Substitutions in an antibody Fv against a RecD2 helicase OB-fold protein

The target was the ATP-dependent RecD2 DNA helicase OB-fold domain-containing protein from Cyanophyceae.

Target sequence: MSTPQSVTTQQVNATPQYETIAGVVERLTFHSEESGYTVARLTRPRTTDLTTIVGSFANIQPGQTLQLTGFWRDHPQHGPQFQVVNYLSLD

Starting heavy (HC) and light (LC) chains, each numbered sequentially: VH: QVQLKQSDAELVKPGASVKISCKASGYVFGHDYMHWVKQKPEQGLDWIGYIDTFNLNAKYNEKFKDKVTLTADKSSSTASMHLNSLTSEDSAVYFCKRIDGNRFYWGQGTTLTVSS VL: DILMTQSHKFMSTSVGDRVSITCKASQDISNKLAWYQQKPGRSPKVLIYSATSRVTGVPDRFTGSGSGTDFTLTISNVQSEDLTDYFCQQWYNLPLTFGVGTKLELK

The predicted pose of the binder on its target:
Amino acid sequence: MSTPQSVTTQQVNATPQYETIAGVVERLTFHSEESGYTVARLTRPRTTDLTTIVGSFANIQPGQTLQLTGFWRDHPQHGPQFQVVNYLSLD
Amino acid sequence: QVQLKQSDAELVKPGASVKISCKASGYVFGHDYMHWVKQKPEQGLDWIGYIDTFNLNAKYNEKFKDKVTLTADKSSSTASMHLNSLTSEDSAVYFCKRIDGNRFYWGQGTTLTVSS
Amino acid sequence: DILMTQSHKFMSTSVGDRVSITCKASQDISNKLAWYQQKPGRSPKVLIYSATSRVTGVPDRFTGSGSGTDFTLTISNVQSEDLTDYFCQQWYNLPLTFGVGTKLELK
């Protein structure tokens, strides 16, 4: 039950609208050591479904608590994903 | 309001190249995917591919990978499709389209006529 | 590639009738199917997504059903503006593929 907030506003045209979410890394689906490109599943407060996050992470491991800034989008094949622009470790 | 405005119809000779553009407005360009679709009269629709407007990587239907190059320019909010080595089989209406959840947006279409 | 088959290229009907347009996938695509309407000279318009979900603003007379390989678009109480082209599209796997379409004509 992940719903993007502020996906659109009357003023949203060329200006990015980022959201912040937080959660615990459940597992990595893919991680490239060379580029840091990562697809991971995140457990979030008050949700029952895992959230797919995509982004570049230098060091990411299951069990980490992260604060993520980015935006929601729908992958043509894989469905809803949170595209990460920035992150902080909260551990 | 979301709009996808495509470039004007083109009449070109066989062997030439053409670029069809799709200018987006009313949303944040660079957060989603832009799809391209080919429609020939009475022959239905073919999915050409998409471009990820965030990282600029494209995915192609194999039947078009040697014909088409997809690009996007975030500064102009424009996605473009370049077609090379045109033949009469490339004559069609081409659409850009965007999907945002359960919202579906199509450009108005660009008619390409390849004639000798 | 997943082949989407619409067995009838043309169907004849009358205003007020009920008509069903079918689409068959060459493999199980779950509910990953959309139905489109296209009027001459216009861009395609999505009527139904995920096999059964009506897009906001689409009249209640349009109903999608089916899952797996067999899908149906049913139009109850056909209106004159409904006499146009309809086609299905799967989004289960790349490449995305379309049925060739069914043209609904006046009897």

All structures and outcomes here were computed, and none was tested by experiment.

Step 1. Predicted binding after HC Y33->G/F54->M was worse than that of the starting design, which remained the working design. HC Y33 had packed against target R73, D74, H75 and P76, and HC F54 against target F71 and Q83. The variant could not be placed reliably, plausibly because neither glycine nor a flexible methionine supplies a ring's flat surface.

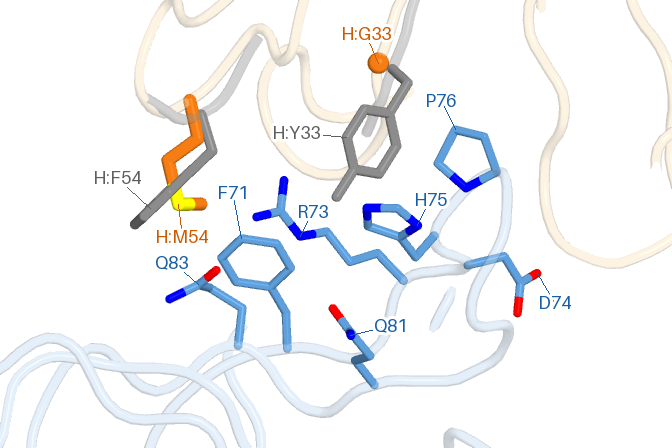
HC Y33->G/F54->M overlaid on the earlier pose near target F71, R73 to P76 and Q83, with old side chains gray, new ones orange and target residues blue. Only one of the repeated predictions is pictured each time, with dashes for its possible hydrogen bonds; a bond that most other predictions lack is treated as absent in the text.

Step 2. Taken together, HC Y27->F/Y50->D/G101->S appeared to disfavor predicted binding and were dropped. HC Y27 had only grazed target N13, but HC Y50 had rested on target P76, and the HC G101 backbone had hydrogen-bonded to target D74. No dependable pose emerged. Aspartate seems a poor partner for proline's nonpolar ring, although its effect was not isolated.

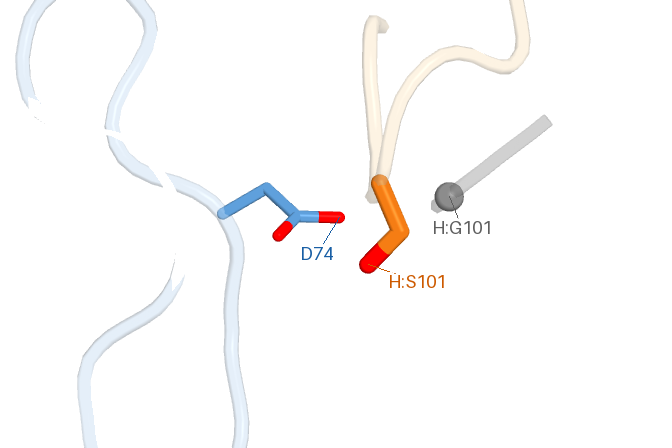
HC G101->S overlaid on the earlier pose beside target D74.

Step 3. With HC D52->N/F54->L, modelled binding worsened, and the pair was set aside. Asparagine removed the charge behind the salt bridge from HC D52 to target R73, while leucine removed the ring against target F71 and Q83. Either loss could explain why the pose became uncertain.

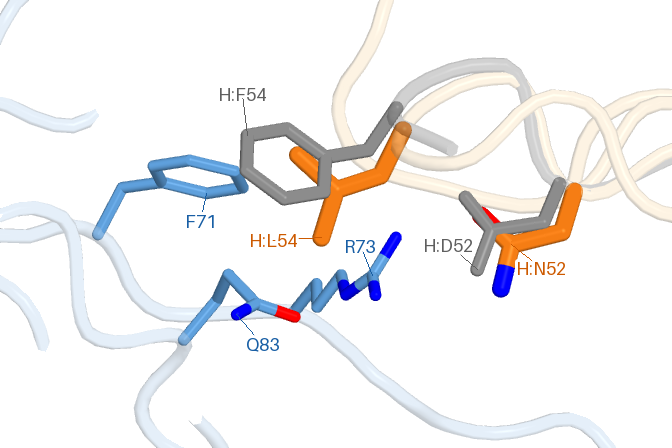
HC D52->N/F54->L overlaid on the earlier pose near target F71, R73 and Q83.

Step 4. For the binder carrying HC D32->Y/LC L94->T, predicted association was on par with the working design, which was retained. LC T94 still packed on target Q77 and added a hydrogen bond to it, and HC Y50 gained one to target H75. Losses may have offset this: HC Y32 gave up a faint contact with target R73, HC H31 left target Y18, and HC D100 approached the like-charged target D74.

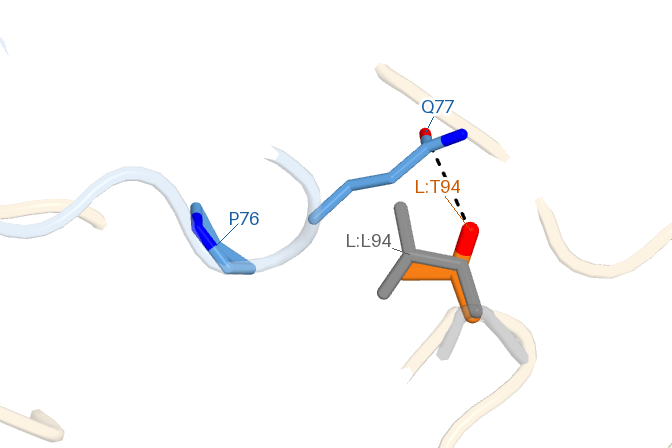
LC L94->T near target P76 and Q77, with the old binder overlaid on the new pose.

Step 5. For the HC H31->M/F54->Y variant, predicted affinity improved, and it became the working design. HC Y54 kept target F71 and Q83 and also reached V85. HC M31 held target P16 and F71, though not Y18. Elsewhere, HC V28 gained target A14 and HC Y50 hydrogen-bonded to target H75. A longer aromatic side chain and a pliable nonpolar one may together have fitted this largely hydrophobic patch better.

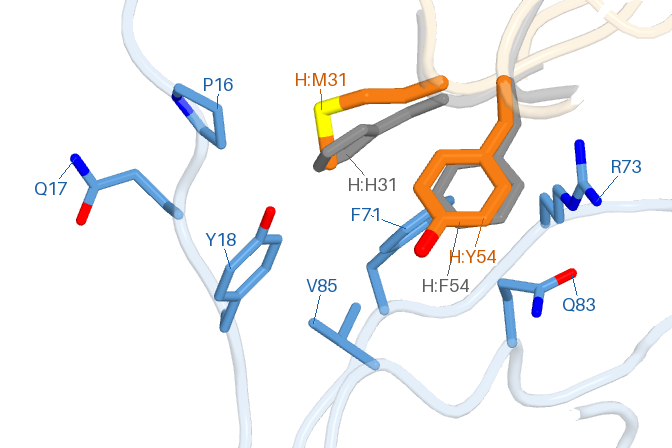
HC H31->M/F54->Y near target P16, Y18, F71, Q83 and V85.

Step 6. Computed binding after HC V28->Y/K59->M was better than that of the working design, and both substitutions were carried forward. HC V28 had touched target A14 and P16, whereas tyrosine lay along the whole stretch from N13 to P16. HC position 59 made no lasting contact with either side chain, so the wider tyrosine footprint is the likelier, though unproven, explanation.

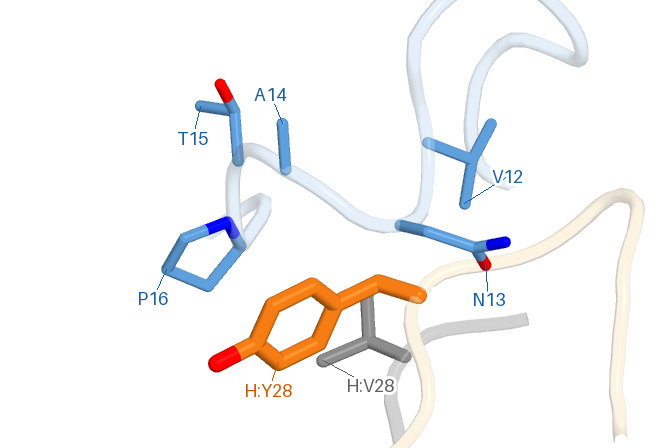
HC V28->Y beside target V12 to P16.

Step 7. As a pair, HC Y28->W/I99->R appeared to weaken modelled binding and were not kept. HC W28 retained target T15 and P16 but traded N13 and A14 for Y18 and F71, both of which HC M31 lost. The bulkier ring may have displaced its neighbor instead of adding coverage. HC position 99 had no stable target contact before or after.

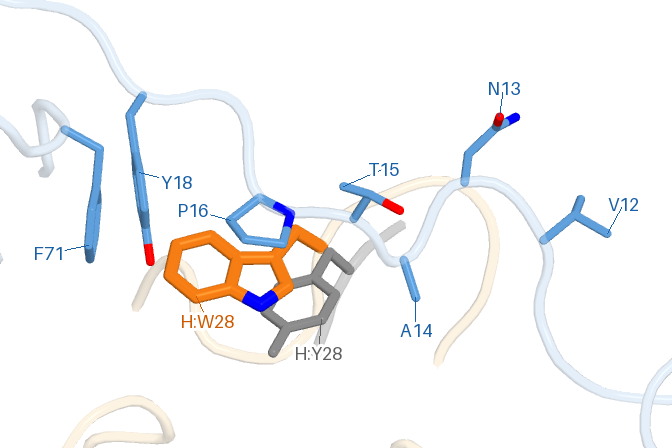
HC Y28->W near target N13 to P16, Y18 and F71.

Step 8. HC F29->L/M31->W lowered predicted binding, leaving the working design unchanged. HC W31 added target T15 to methionine's P16, Y18 and F71, while HC position 29 stayed out of contact. Backbone hydrogen bonds formed from HC G101 to target D74 and from LC Y92 to target Q77. However, HC Y50 lost its bond to target H75, and LC L94 left target Q77. These mixed changes do not clearly explain the decline.

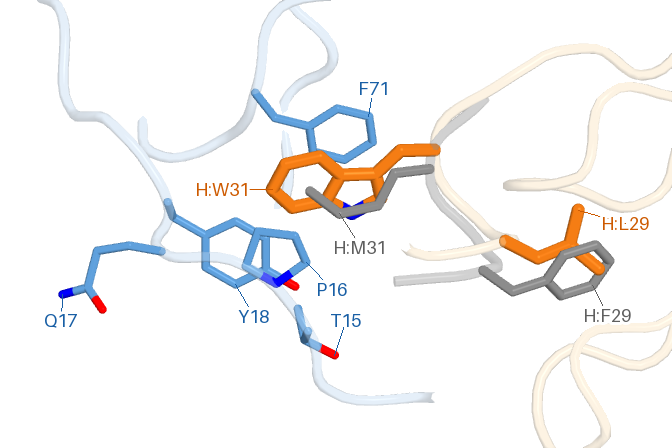
HC F29->L/M31->W near target T15 to Y18 and F71.

Step 9. For the binder carrying HC Y28->R/Y54->I, predicted association was strongly disfavored, and the variant was discarded. It lacked both the ring along target N13 to P16 and the ring over target F71, Q83 and V85, and it found no reliable pose. Charged arginine and branched isoleucine probably could not reproduce that broad packing.

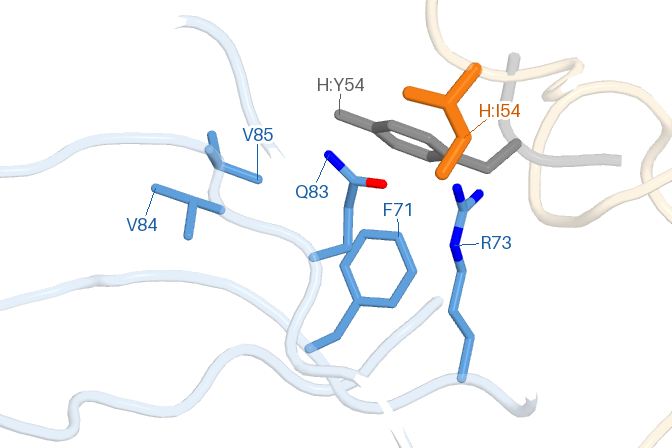
HC Y54->I near target F71, R73, Q83 and V85.

Step 10. For the HC Y54->L/LC S50->N variant, computed affinity declined, so the working design stood. HC L54 kept target F71 and Q83 but exchanged V85 for R73, while LC position 50 remained out of contact. The pose shifted, giving backbone hydrogen bonds from HC M31 to target R73 and HC G101 to target D74. It also broke the bond from HC Y50 to target H75 and brought HC D100 near the like-charged target D74. Leucine seemed an incomplete replacement for the ring.

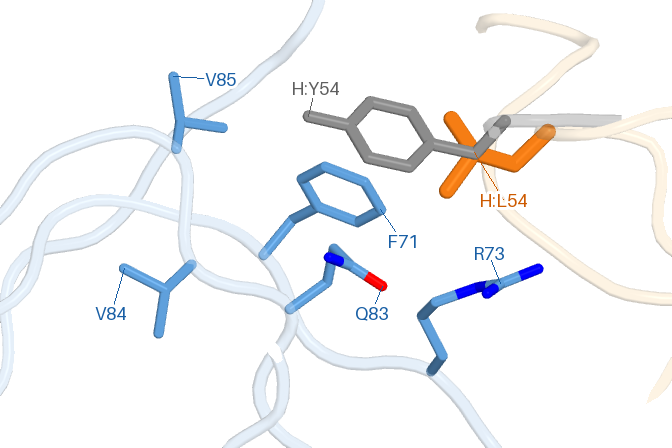
HC Y54->L near target F71, R73, Q83 and V85.

Step 11. Predicted binding after HC Y33->F/Y50->F/LC N93->K was far better than that of the working design, and all three were adopted. The pose shifted, but HC F33 still packed on target R73, H75 and P76, and HC F50 on P76. Hydrogen bonds from HC Y50 to target H75 and LC N93 to target Q77 disappeared, and LC K93 made no lasting contact. The contacts alone do not explain the gain. Rings without hydroxyls may have been easier to bury around the proline.

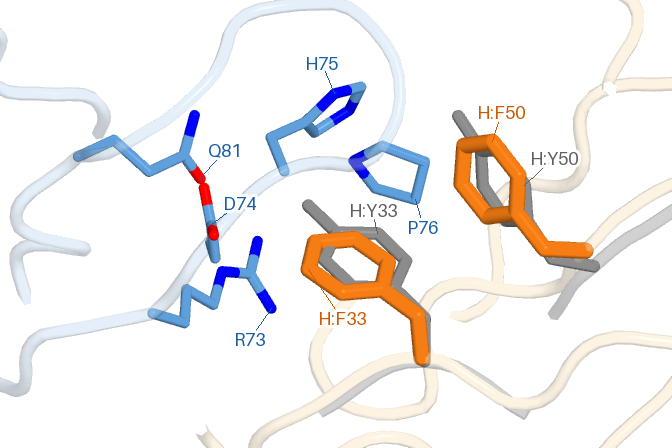
HC Y33->F/Y50->F near target R73 to P76.

Step 12. In combination, HC F33->R/D52->G appeared to disfavor predicted binding strongly and were rejected. The ring against target R73, H75 and P76 and the salt bridge to R73 were both removed, and no convincing pose remained. Introducing a positive charge near the target's arginine while deleting its acidic partner probably compounded the lost packing.

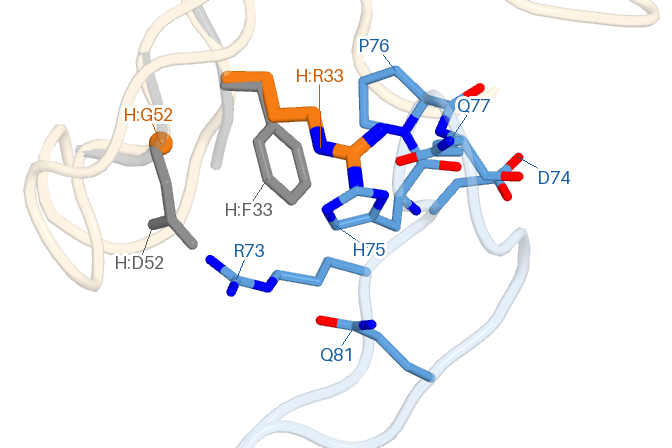
HC F33->R/D52->G overlaid on the earlier pose near target R73 to Q77.

Step 13. Under HC Y28->I/F50->Y/L56->G, modelled binding worsened, and none was retained. HC I28 kept target A14 and P16 but missed T15, and HC M31 lost target Y18. HC Y50 packed on target P76 as phenylalanine had, and HC position 56 made no stable contact either way. Reduced coverage around target P16 may have contributed, as may the restored hydroxyl.

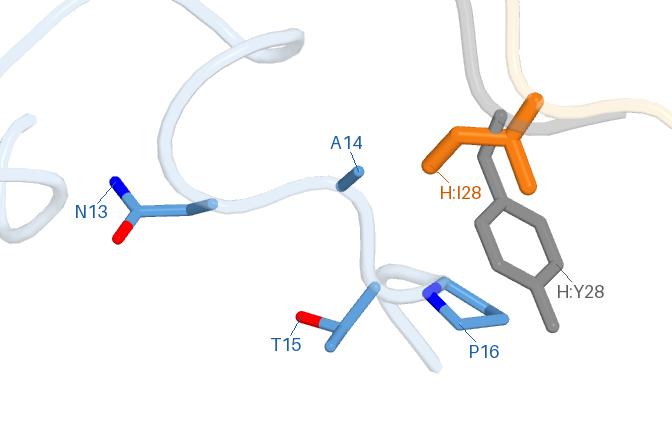
HC Y28->I beside target N13 to P16.

Step 14. For the binder carrying HC F50->L/D52->S/Y54->M, computed association was much less favorable than for the working design, which stayed. This removed the ring on target P76, the salt bridge to target R73 and the ring over target F71, Q83 and V85. The variant had no trustworthy pose, and the individual costs could not be separated.

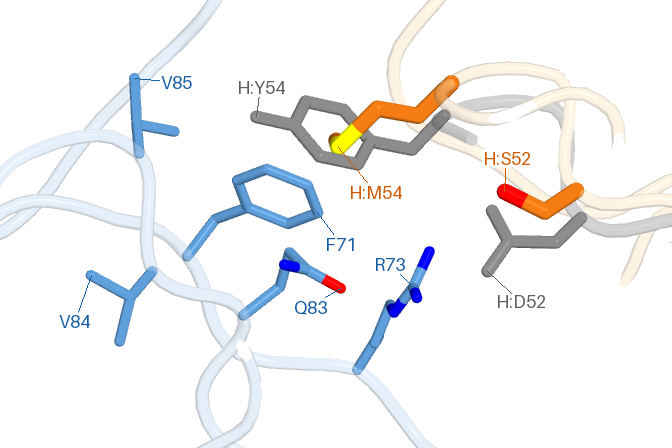
HC D52->S/Y54->M overlaid on the earlier pose near target F71, R73, Q83 and V85.

Step 15. For the HC G26->K/F33->M variant, predicted affinity fell sharply, and it was dropped. The binder could no longer be positioned with confidence. HC G26 had made no lasting contact, so suspicion fell on losing HC F33 against target R73, H75 and P76. Nonpolar character alone may not suffice there, although replacing glycine could also have strained the loop.

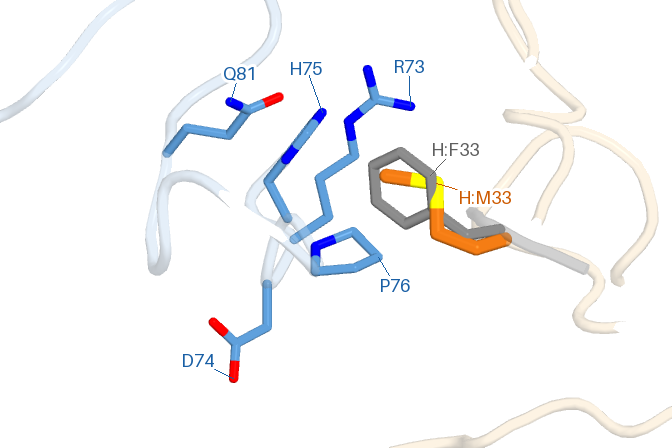
HC F33->M overlaid on the earlier pose near target R73 to P76.

Step 16. Modelled binding after HC Y27->F/F33->K/LC L94->D was far worse than that of the working design, which was kept. HC Y27 had merely brushed target N13, but HC F33 had packed on target R73, H75 and P76, and LC L94 on target P76 and Q77. Placing charges at both nonpolar contacts with the proline plausibly explains why no reliable pose was found.

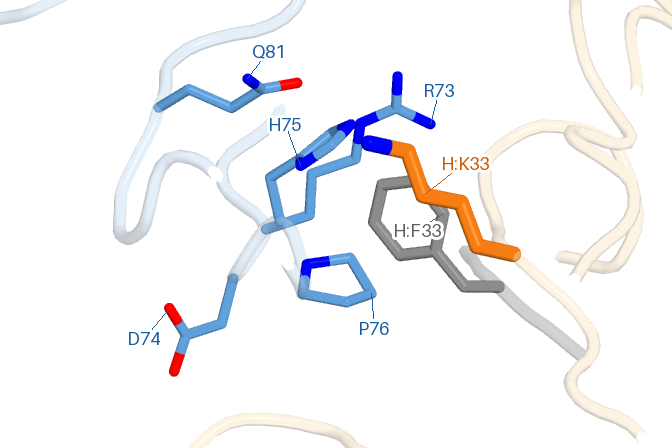
HC F33->K overlaid on the earlier pose near target R73 to P76.

Step 17. Jointly, HC F33->V/Y54->L appeared to weaken predicted binding greatly and were discarded. Smaller aliphatic groups replaced the rings on target R73, H75 and P76 and on target F71, Q83 and V85, leaving the pose unresolved. HC L54 had still allowed a pose in step 10, albeit in a different background, which suggests that valine was too small for HC position 33.

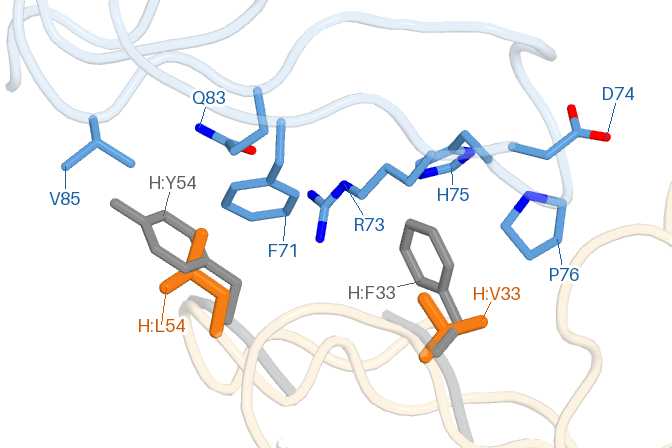
HC F33->V/Y54->L overlaid on the earlier pose near target F71, R73 to P76, Q83 and V85.

Step 18. With HC Y27->F/F50->W, computed binding worsened, and the working design was unchanged. HC F27 only skimmed target A14 in addition to N13, while HC W50 kept target P76 and added H75. These extra contacts do not account for the decline, though tryptophan may have been too bulky beside this loop.

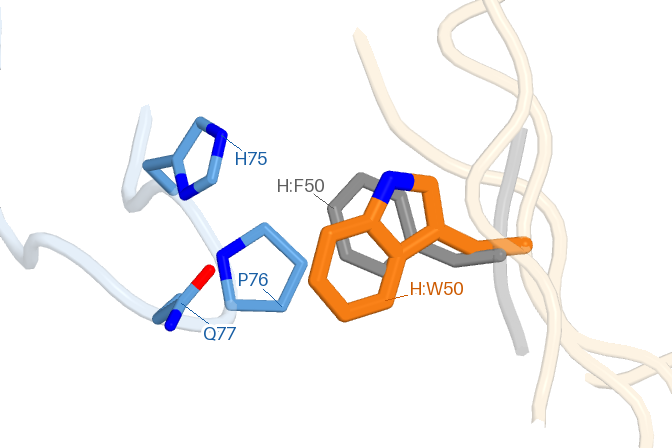
HC F50->W near target H75, P76 and Q77.

The best design overall came from step 11 and carried HC V28->Y/H31->M/Y33->F/Y50->F/F54->Y/K59->M/LC N93->K. Its interface was modelled with confidence, and it was predicted to bind far better than the starting design.

Final sequences: VH: QVQLKQSDAELVKPGASVKISCKASGYYFGMDFMHWVKQKPEQGLDWIGFIDTYNLNAMYNEKFKDKVTLTADKSSSTASMHLNSLTSEDSAVYFCKRIDGNRFYWGQGTTLTVSS VL: DILMTQSHKFMSTSVGDRVSITCKASQDISNKLAWYQQKPGRSPKVLIYSATSRVTGVPDRFTGSGSGTDFTLTISNVQSEDLTDYFCQQWYKLPLTFGVGTKLELK

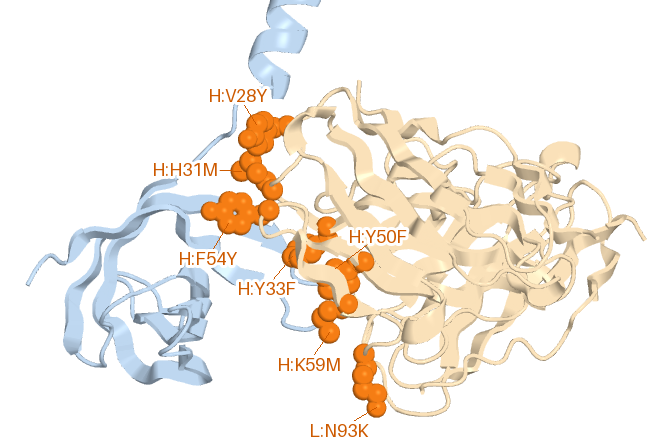
The final complex, with the target pale blue, the binder pale orange and side chains that differ from the start as orange spheres.

Against this target, the predictions favored aromatic and nonpolar packing around a retained salt bridge. At the target's R73 to Q77 stretch, they favored phenylalanine at HC 33 on R73, H75 and P76, phenylalanine at HC 50 on P76, and aspartate at HC 52 paired with R73. HC H35 also packed on target P76, LC L94 on target P76 and Q77, and HC M59 eventually on target Q77. On the neighboring surface, they favored tyrosine at HC 54 over target F71, Q83 and V85, tyrosine at HC 28 along target A14 to P16, and methionine at HC 31 against target P16, Y18 and F71.

The predictions argued against non-aromatic residues at HC 28, 33, 50 and 54, removing the charge at HC 52, putting charges against target P76, and using tryptophan at HC 28, 31 or 50. Well-fitted rings seemed to matter more than additional hydrogen bonds. Because every step combined substitutions, each of these preferences remains an inference.